# Engineering a nanobody against an Omnitrophota endonuclease

The target is an endonuclease, or possibly one domain of it, from unclassified Candidatus Omnitrophota.

Target sequence: MASWVVYIIEKRGHYYAGMTTDLPHRLRQHQVAVAKYAEAQPSRHAAAQRERQIKGWSRAKKERLWTAGGR

Starting nanobody, numbered sequentially: QVQLQESGGGLVQAGGSLRLSCAASAAIPPNAFVGWYRQAPGKERAAAAAAVGNTAIYAADSVKGRFTISRDNAKNTVYLQMNSLKPEDTAVYYCAAPGRYSDDEDYWGQGTQVTVSS

Modelled complex:
Amino acid sequence: MASWVVYIIEKRGHYYAGMTTDLPHRLRQHQVAVAKYAEAQPSRHAAAQRERQIKGWSRAKKERLWTAGGR
Amino acid sequence: QVQLQESGGGLVQAGGSLRLSCAASAAIPPNAFVGWYRQAPGKERAAAAAAVGNTAIYAADSVKGRFTISRDNAKNTVYLQMNSLKPEDTAVYYCAAPGRYSDDEDYWGQGTQVTVSS
């Protein structure tokens, strides 16, 4: 059964959020080895809602996910 | 700057266990992504397992059920418990964590050799 992951990567000073069932493969497609952040989600729908929510956040709010421990 | 250092590698018989450590020179944020990667002879470096905080995010199919990642925030250390080791697990194992902000380089350890004999 596929596990959904929402992730954030950084490229050239910008953060990008995405979702996948195969994070290592997706990171290779983006040509990055290490994500800034990732979290598991219970379904595709939950992952899509979370991805959309994160995409709407400011840079600083995204950074708090991995710097301050908040959701 | 954070520096990462792996330890705990070595020679082990098939079926055996090893625990790798990834020690950080300074605190890594509690919810930081930390990944374990491995490079077998003649192969590209590949993801083995990763966690964010105390939650496992993925494990490669080849190690699922055998490798467990854990974290001790008080010691700034992340562990990879490797059980039921197989010869195909032979590789140099690296830990890595993302740079804290945009434009920061990611942190990588120097690697530790794991050799599993049959």

Every structure and binding outcome below comes from computational prediction, and none has been measured.

## The binding loops

Variant 1 combines P29Y, F33L, G99Q and D103T. In the binder's CDR1, Pro29 rests on target Thr67 and Phe33 on target Val34 and Ala35. In CDR3, Gly99 makes a backbone hydrogen bond to target Lys36, and Asp103 lies near the like-charged target Glu10.

The variant is a poorer predicted binder, so the starting design remains the current lead. Tyr29 and Leu33 add contacts, but the pose shifts, and binder residues 99 and 100 lose their hold. The loosened CDR3 probably outweighs the CDR1 gains.

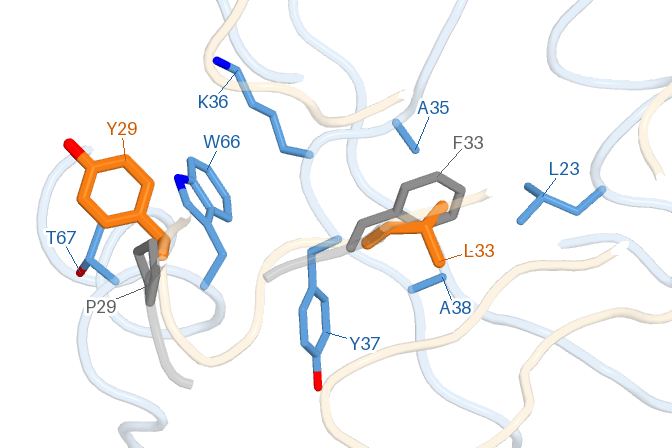
F33L and P29Y, with old side chains in gray, new ones in orange, and target residues, including Lys36, Trp66 and Thr67, in blue. Each close-up shows one of several predicted models, with close polar atoms joined by dashes; the text goes by what most predictions agree on, which may be fewer bonds.

Variant 2 pairs P98D with D104N in CDR3. Pro98 lies against target Val34, Ala35 and Lys36, while Asp104 grazes that lysine. The pair is predicted to impair binding severely. No reliable pose emerges, but a plausible cause is the exchange of a rigid, nonpolar ring for a charge against a largely nonpolar patch.

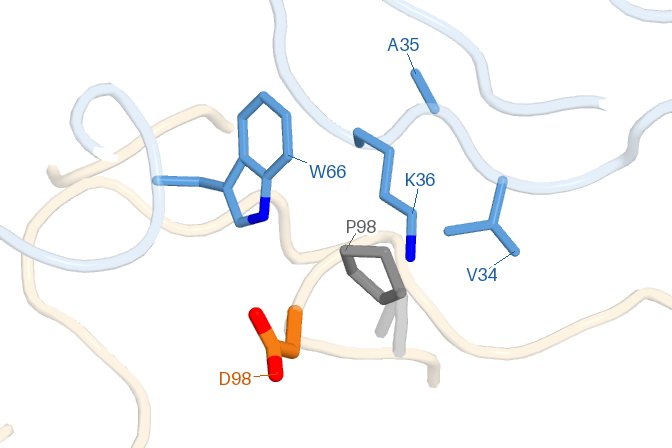
P98D, laid onto the earlier design's pose, beside target Val34, Ala35 and Lys36.

Variant 3 carries I57V and R100V. Ile57 in CDR2 touches target Val5, Ala38 and Glu39; binder Arg100 contacts target Thr67 and makes a backbone hydrogen bond to target Trp66. Predicted binding is essentially unchanged, and neither substitution is kept. Contacts with target Val5 and Thr67 are lost, but Val100 retains the backbone bond, suggesting that the arginine side chain is dispensable.

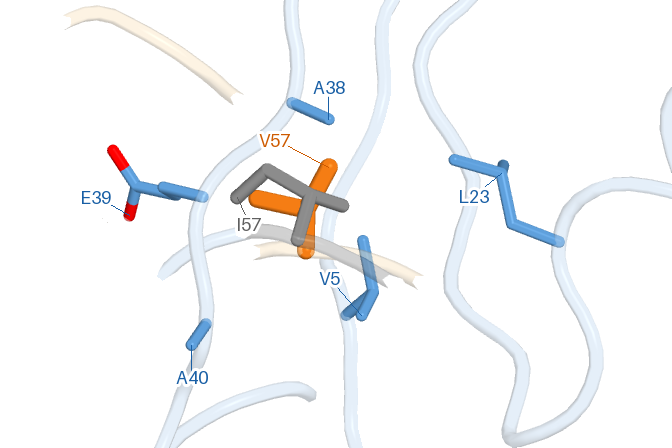
I57V beside target Val5, Ala38 and Glu39.

Variant 4 introduces P29A, Y58P, Y101A and D103E. The binder's Pro29 touches target Thr67, its Tyr58 covers target Leu23 and Pro24, and its Asp103 neighbors target Glu10. Its Tyr101 contacts target Glu63 and Thr67, with a backbone bond to Lys36.

The modelled interface deteriorates sharply. Ala29 keeps its contact, Ala101 keeps only the backbone bond, and Pro58 meets target Ser3 instead of its former partners. Proline may distort CDR2, although its effect cannot be separated from the others.

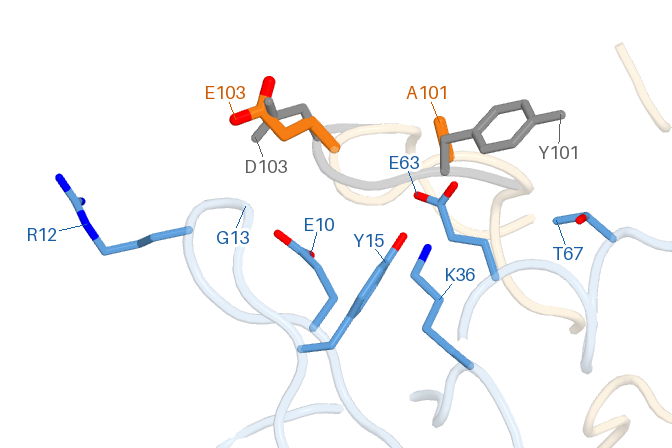
Y101A and D103E near target Glu10, Lys36, Glu63 and Thr67.

## Around the target's Lys36 strand

Variant 5 makes F33Y and Y101G. Binder Phe33 sits on target Val34 and Ala35, and Tyr101 leans on target Glu63 and Thr67. By the model, the variant is about as likely to bind as the current lead, which stays.

Tyr33 adds target Leu23 and Ala38 and a backbone-to-backbone bond with Lys36. Gly101 retains only its own backbone bond to that lysine, and binder Arg100 releases target Trp66 and Thr67. Gains and losses may cancel, and the ring at position 101 appears nonessential.

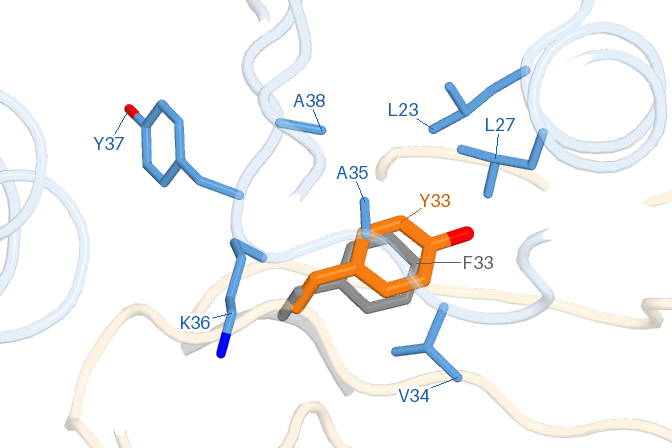
F33Y among target Leu23, Val34, Ala35, Lys36 and Ala38.

Variant 6 applies P98M and D104R to the proline lying on target Val34 through Lys36 and the aspartate at the fringe of Lys36. The combination is computed to be strongly unfavorable, and the binder cannot be placed with confidence. Methionine is nonpolar, so hydrophobicity alone may not replace proline's constraint on the loop; Arg104 could also repel the target lysine.

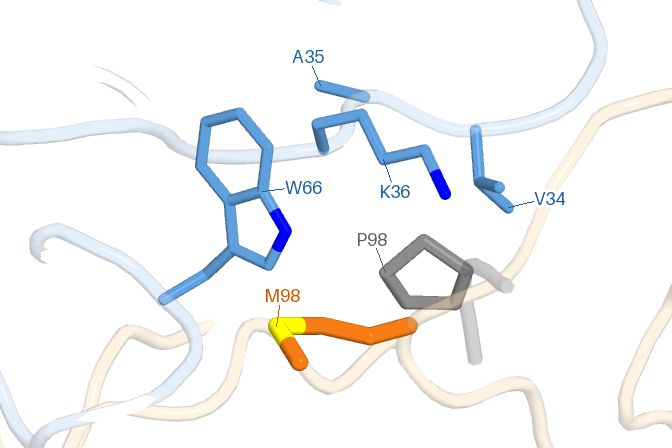
P98M near target Val34, Ala35, Lys36 and Trp66.

Variant 7 joins G99K and D103F. Binder Gly99 supplies a backbone bond to target Lys36, and Asp103 faces the negative charge of target Glu10. The result is a poorer predicted binder. Phe103 gains a backbone bond to Glu10, but Lys99 only brushes Lys36, and binder Ser102 loses packing. A long, positive side chain probably fits badly beside the target lysine.

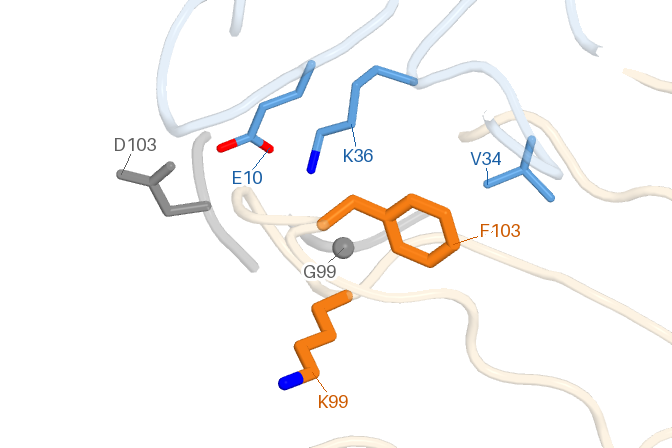
D103F and G99K near target Glu10, Val34 and Lys36, with the old binder laid onto the new pose.

Variant 8 contains F33W, Y58I, A96M and S102T. Binder Phe33 contacts target Val34 and Ala35, Tyr58 contacts target Leu23 and Pro24, and Ala96 just reaches target Val34. Binder Ser102 nestles against target Glu10, Gly13 and Tyr15, hydrogen bonding to Tyr15 and Arg59.

This variant is far less likely to bind, by the model. Three substitutions add bulk, so crowding is possible, but there is no dependable pose to show it.

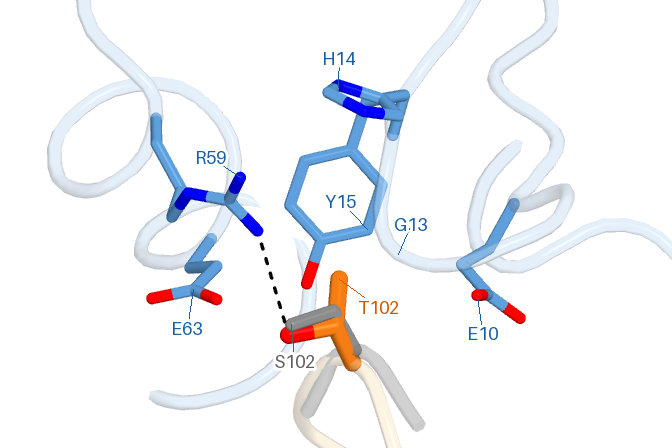
S102T among target Glu10, Gly13, Tyr15 and Arg59.

Variant 9 combines A32L, F33Y, R100G and Y101K. In CDR1, Ala32 scarcely reaches target Trp66, and Phe33 covers target Val34 and Ala35. In CDR3, Arg100 and Tyr101 both touch target Thr67 and form backbone bonds to target Trp66 and Lys36, respectively.

The modelled interface improves, and all four substitutions enter the current lead. Leu32 fits against target Lys36 and Trp66, Tyr33 repeats its broader contacts from variant 5, and binder Asn31 gains a backbone bond to Trp66. Gly100 and Lys101 make little contact, and binder Ser102 disengages. Fuller CDR1 packing probably compensates, though no substitution is isolated.

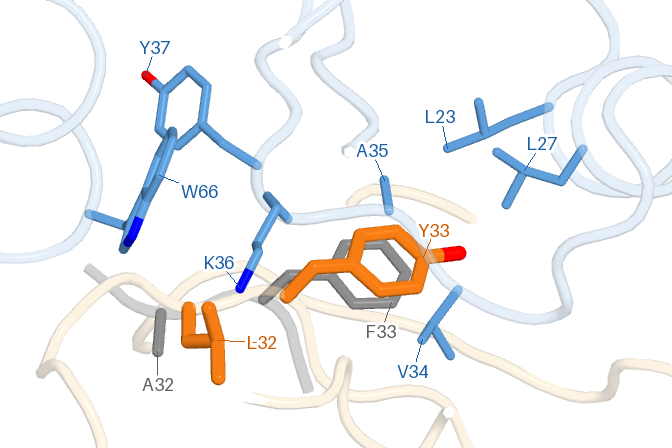
F33Y and A32L beside target Leu23, Val34, Lys36 and Trp66.

## The contacts at target Pro24, Glu63 and Trp66

Variant 10 brings N31T and Y58K to this lead. Binder Asn31 contacts target Trp66 and Gly69, bonding backbone to backbone with the tryptophan, while Tyr58 rests on target Pro24. The variant is a much poorer predicted binder and yields no trustworthy pose. Branched threonine might strain CDR1, or lysine might substitute poorly for a ring against proline.

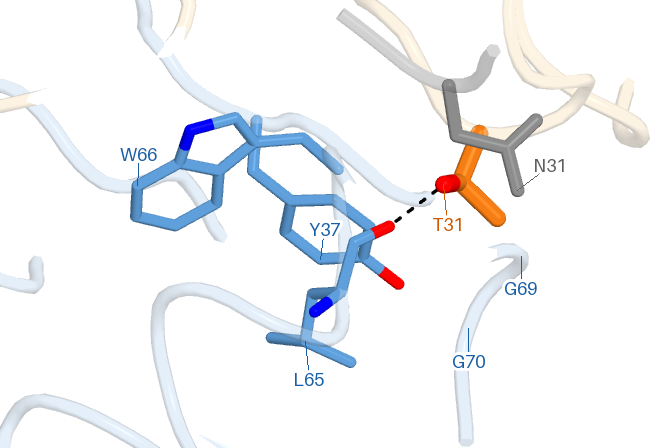
N31T near target Leu65, Trp66 and Gly69.

Variant 11 pairs Y58W with S102G. Binder Tyr58 lies on target Pro24, whereas Ser102 now has no stable partner. The substitutions are predicted to improve binding, and both are carried forward.

Trp58 keeps the Pro24 contact, Gly102 makes a backbone bond to target Glu10, and binder Lys101 forms a salt bridge with target Glu63. The broader indole may cover proline better, while glycine may let CDR3 bend toward its partners.

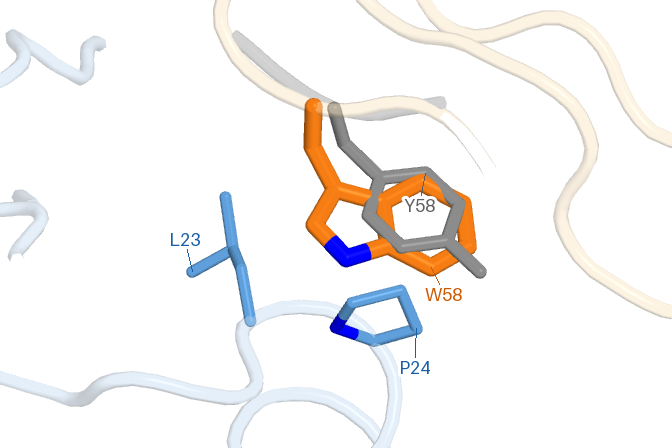
Y58W beside target Leu23 and Pro24.

Variant 12 introduces N31W, A56I, G99Q and K101D. Binder Asn31 hydrogen bonds to the backbone of target Trp66 and Ala68, and Ala56 in CDR2 has no lasting contact. In CDR3, Gly99 bonds to target Lys36 and Lys101 pairs with target Glu63.

The set is computed to be highly unfavorable. Gln99 preserves its backbone bond, but Trp31 and Asp101 disengage, as does binder Pro29. Reversing the charge beside Glu63 likely hurts, and tryptophan may be too large for position 31.

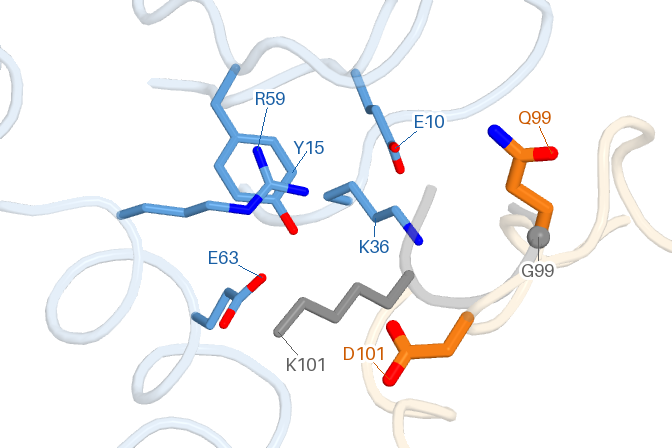
K101D and G99Q near target Lys36, Arg59 and Glu63.

Variant 13 makes N31Y and A56L, replacing the asparagine bonded to target Trp66 and Ala68 and the alanine that lacks a steady partner. It is a better predicted binder and becomes the current lead. Tyr31 preserves the backbone bond to Trp66 and lies against target Trp66, Ala68 and Gly69. Leu56 remains out of steady contact, so tyrosine's wider packing is the likelier explanation, although an indirect contribution from leucine is possible.

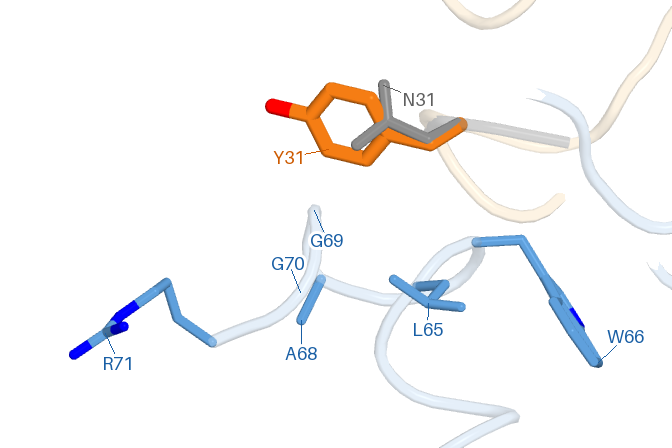
N31Y alongside target Trp66, Ala68 and Gly69.

## CDR1 and the target's C-terminal segment

Variant 14 carries P30I and A96L. Binder Pro30 touches target Thr67, and Ala96 skims target Val34. The modelled interface deteriorates greatly. Leu96 now presses on Val34, but binder residues 29 and 30 lose their contacts, and Tyr31 trades its bond to target Trp66 for one to Gly69. Pro30 may hold CDR1 in the shape needed to meet the end of this target helix.

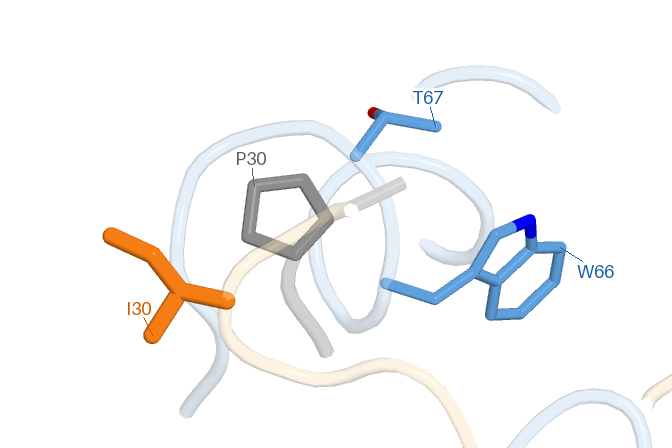
P30I near target Trp66 and Thr67.

Variant 15 combines P30S, Y31N, G100H and K101Q. Binder Pro30 and Tyr31 together cover target Trp66 through Gly69. In CDR3, Gly100 now has a backbone bond to target Lys36, and Lys101 bridges to target Glu63, near the like-charged Arg59.

The variant is less likely to bind, by the model. Ser30 bonds to the Gly69 backbone, but Asn31 covers less surface, the salt bridge disappears, and binder residues 100 and 103 lose their bonds to Lys36. One new hydrogen bond apparently cannot repay these losses.

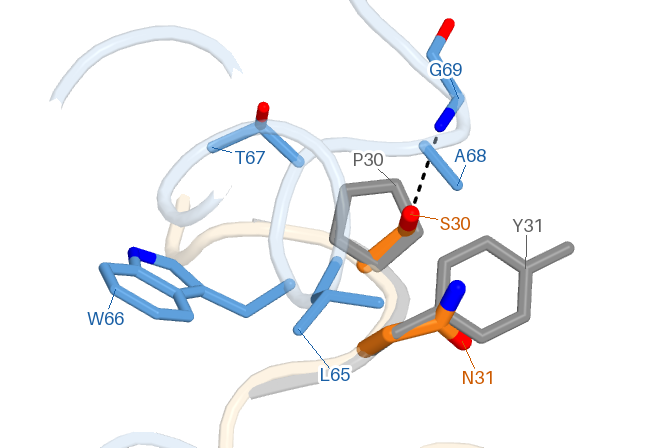
Y31N and P30S beside target Trp66, Thr67, Ala68 and Gly69.

## The target surface from Val34 to Glu39

Variant 16 joins P98F and G102H. Binder Pro98 sits on target Val34, Ala35 and Lys36, and Gly102 makes a backbone bond to target Glu10. The pair is predicted to impair binding drastically, leaving the pose unresolved. Both substitutions replace residues of distinctive backbone geometry with bulky aromatic ones, which could disrupt the shape of CDR3.

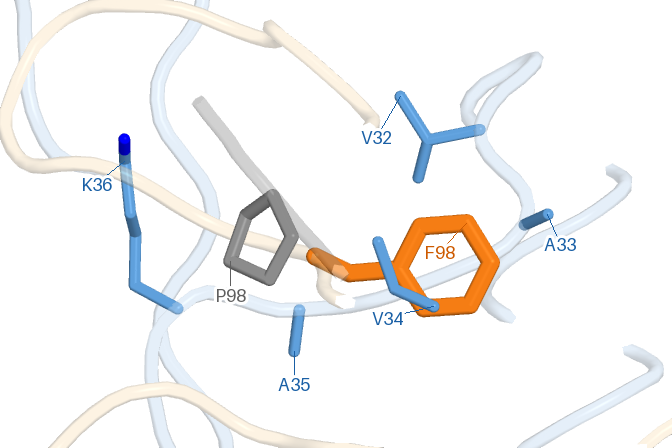
P98F, laid onto the earlier design's pose, beside target Val32 through Lys36.

Variant 17 makes P30V and Y33F. Binder Pro30 meets target Thr67, while Tyr33 contacts target Leu23, Val34, Ala35 and Ala38 and pairs with the Lys36 backbone. The change is computed to be unfavorable.

Phe33 retains the packing but loses the backbone bond, so any role of the hydroxyl in that bond is indirect. Val30 moves to target Gly70, binder Pro29 detaches, and Tyr31 loses its bond to target Trp66. The resemblance to variant 14 supports a shaping role for Pro30.

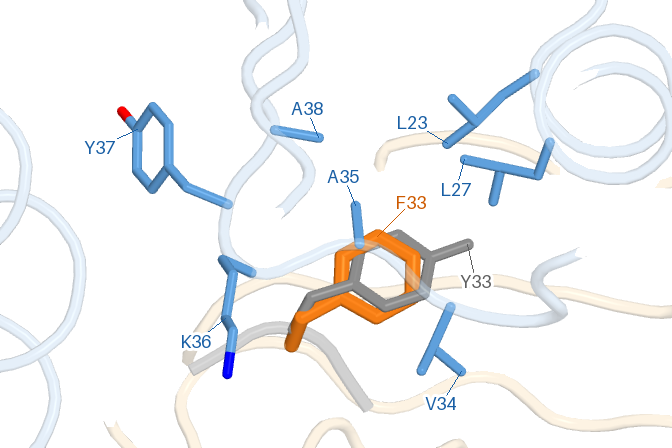
Y33F among target Leu23, Val34, Ala35, Lys36 and Ala38.

Variant 18 contains Y33S, I57D, G99S and G100L. Binder Tyr33 covers the nonpolar patch around target Val34, and Ile57 touches target Val5, Ala38 and Glu39. Both glycines form backbone bonds to target Lys36.

A far poorer predicted binder results. Ser33 and Ser99 keep their backbone bonds, but the ring's packing vanishes, Asp57 touches only Ala38, Leu100 loses its bond, and binder Lys101 loses its salt bridge. Backbone bonds alone seem insufficient, and Asp57 may also repel target Glu39.

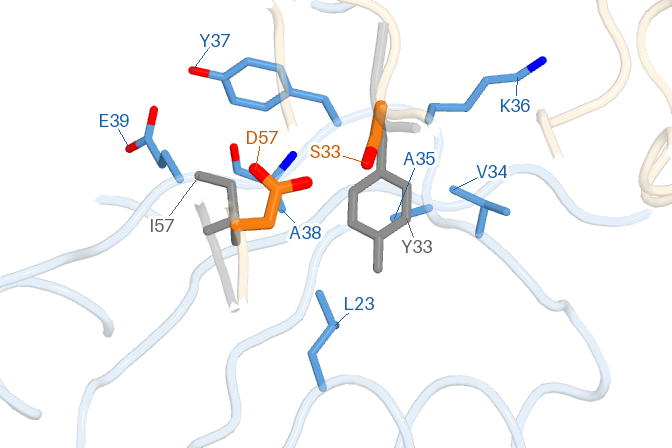
Y33S and I57D near target Leu23, Val34, Ala38 and Glu39.

Variant 19 pairs Y31F with I57Y. Binder Tyr31 lies along target Trp66, Ala68 and Gly69, and Ile57 against target Val5, Ala38 and Glu39. By the model, this variant is much less likely to bind. Phe31 has no persistent contact, Tyr57 keeps only Glu39, and the binder's framework Tyr37 loses its packing against target Ala33. An oversized residue 57 may displace the binder, or the hydroxyl at 31 may matter; the contacts cannot distinguish these possibilities.

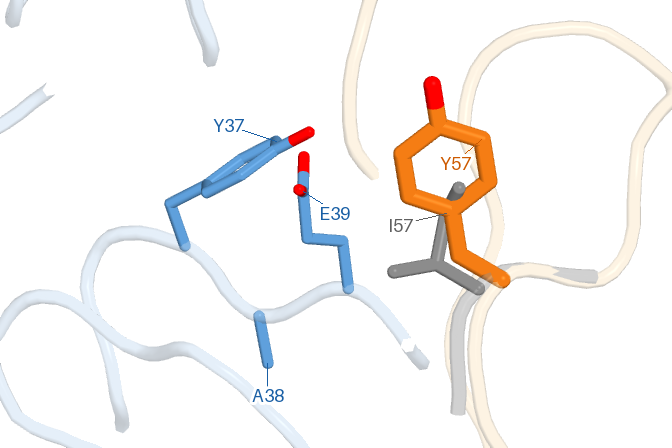
I57Y beside target Tyr37, Ala38 and Glu39, with the old binder laid onto the new pose.

## The whole interface

The best design is variant 13, a far better predicted binder than the start, with a confidently modelled interface. It carries N31Y, A32L, F33Y, A56L, Y58W, R100G, Y101K and S102G.

Final sequence: QVQLQESGGGLVQAGGSLRLSCAASAAIPPYLYVGWYRQAPGKERAAAAAAVGNTLIWAADSVKGRFTISRDNAKNTVYLQMNSLKPEDTAVYYCAAPGGKGDDEDYWGQGTQVTVSS

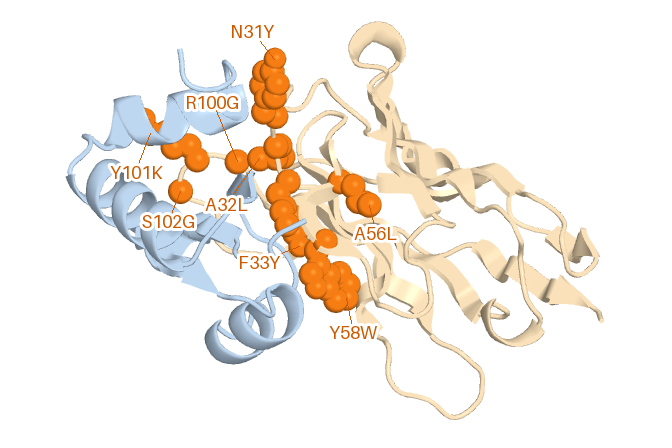
The final complex, with the target in pale blue, the binder in pale orange, and side chains that differ from the start as orange spheres.

The predictions favor a binder that combines nonpolar packing with backbone hydrogen bonds around target Lys36 and Trp66. In CDR1, this means prolines at 29 and 30, tyrosine at 31 against the target's C-terminal segment, leucine at 32, and tyrosine at 33 over target Leu23, Val34, Ala35 and Ala38. In CDR2, they favor a compact aliphatic residue at 57 and an aromatic ring at 58 against target Pro24.

In CDR3, the preferred pattern is proline at 98, glycines at 99, 100 and 102 for backbone bonds to target Lys36 and Glu10, and a positive side chain at 101 facing target Glu63.

Because substitutions come in groups, each positional preference is an inference. With that limit, the predictions argue against replacing binder Pro30 or Pro98, enlarging the CDR3 glycines, removing the rings at 33 and 58, or placing acidic side chains opposite target Glu39 and Glu63.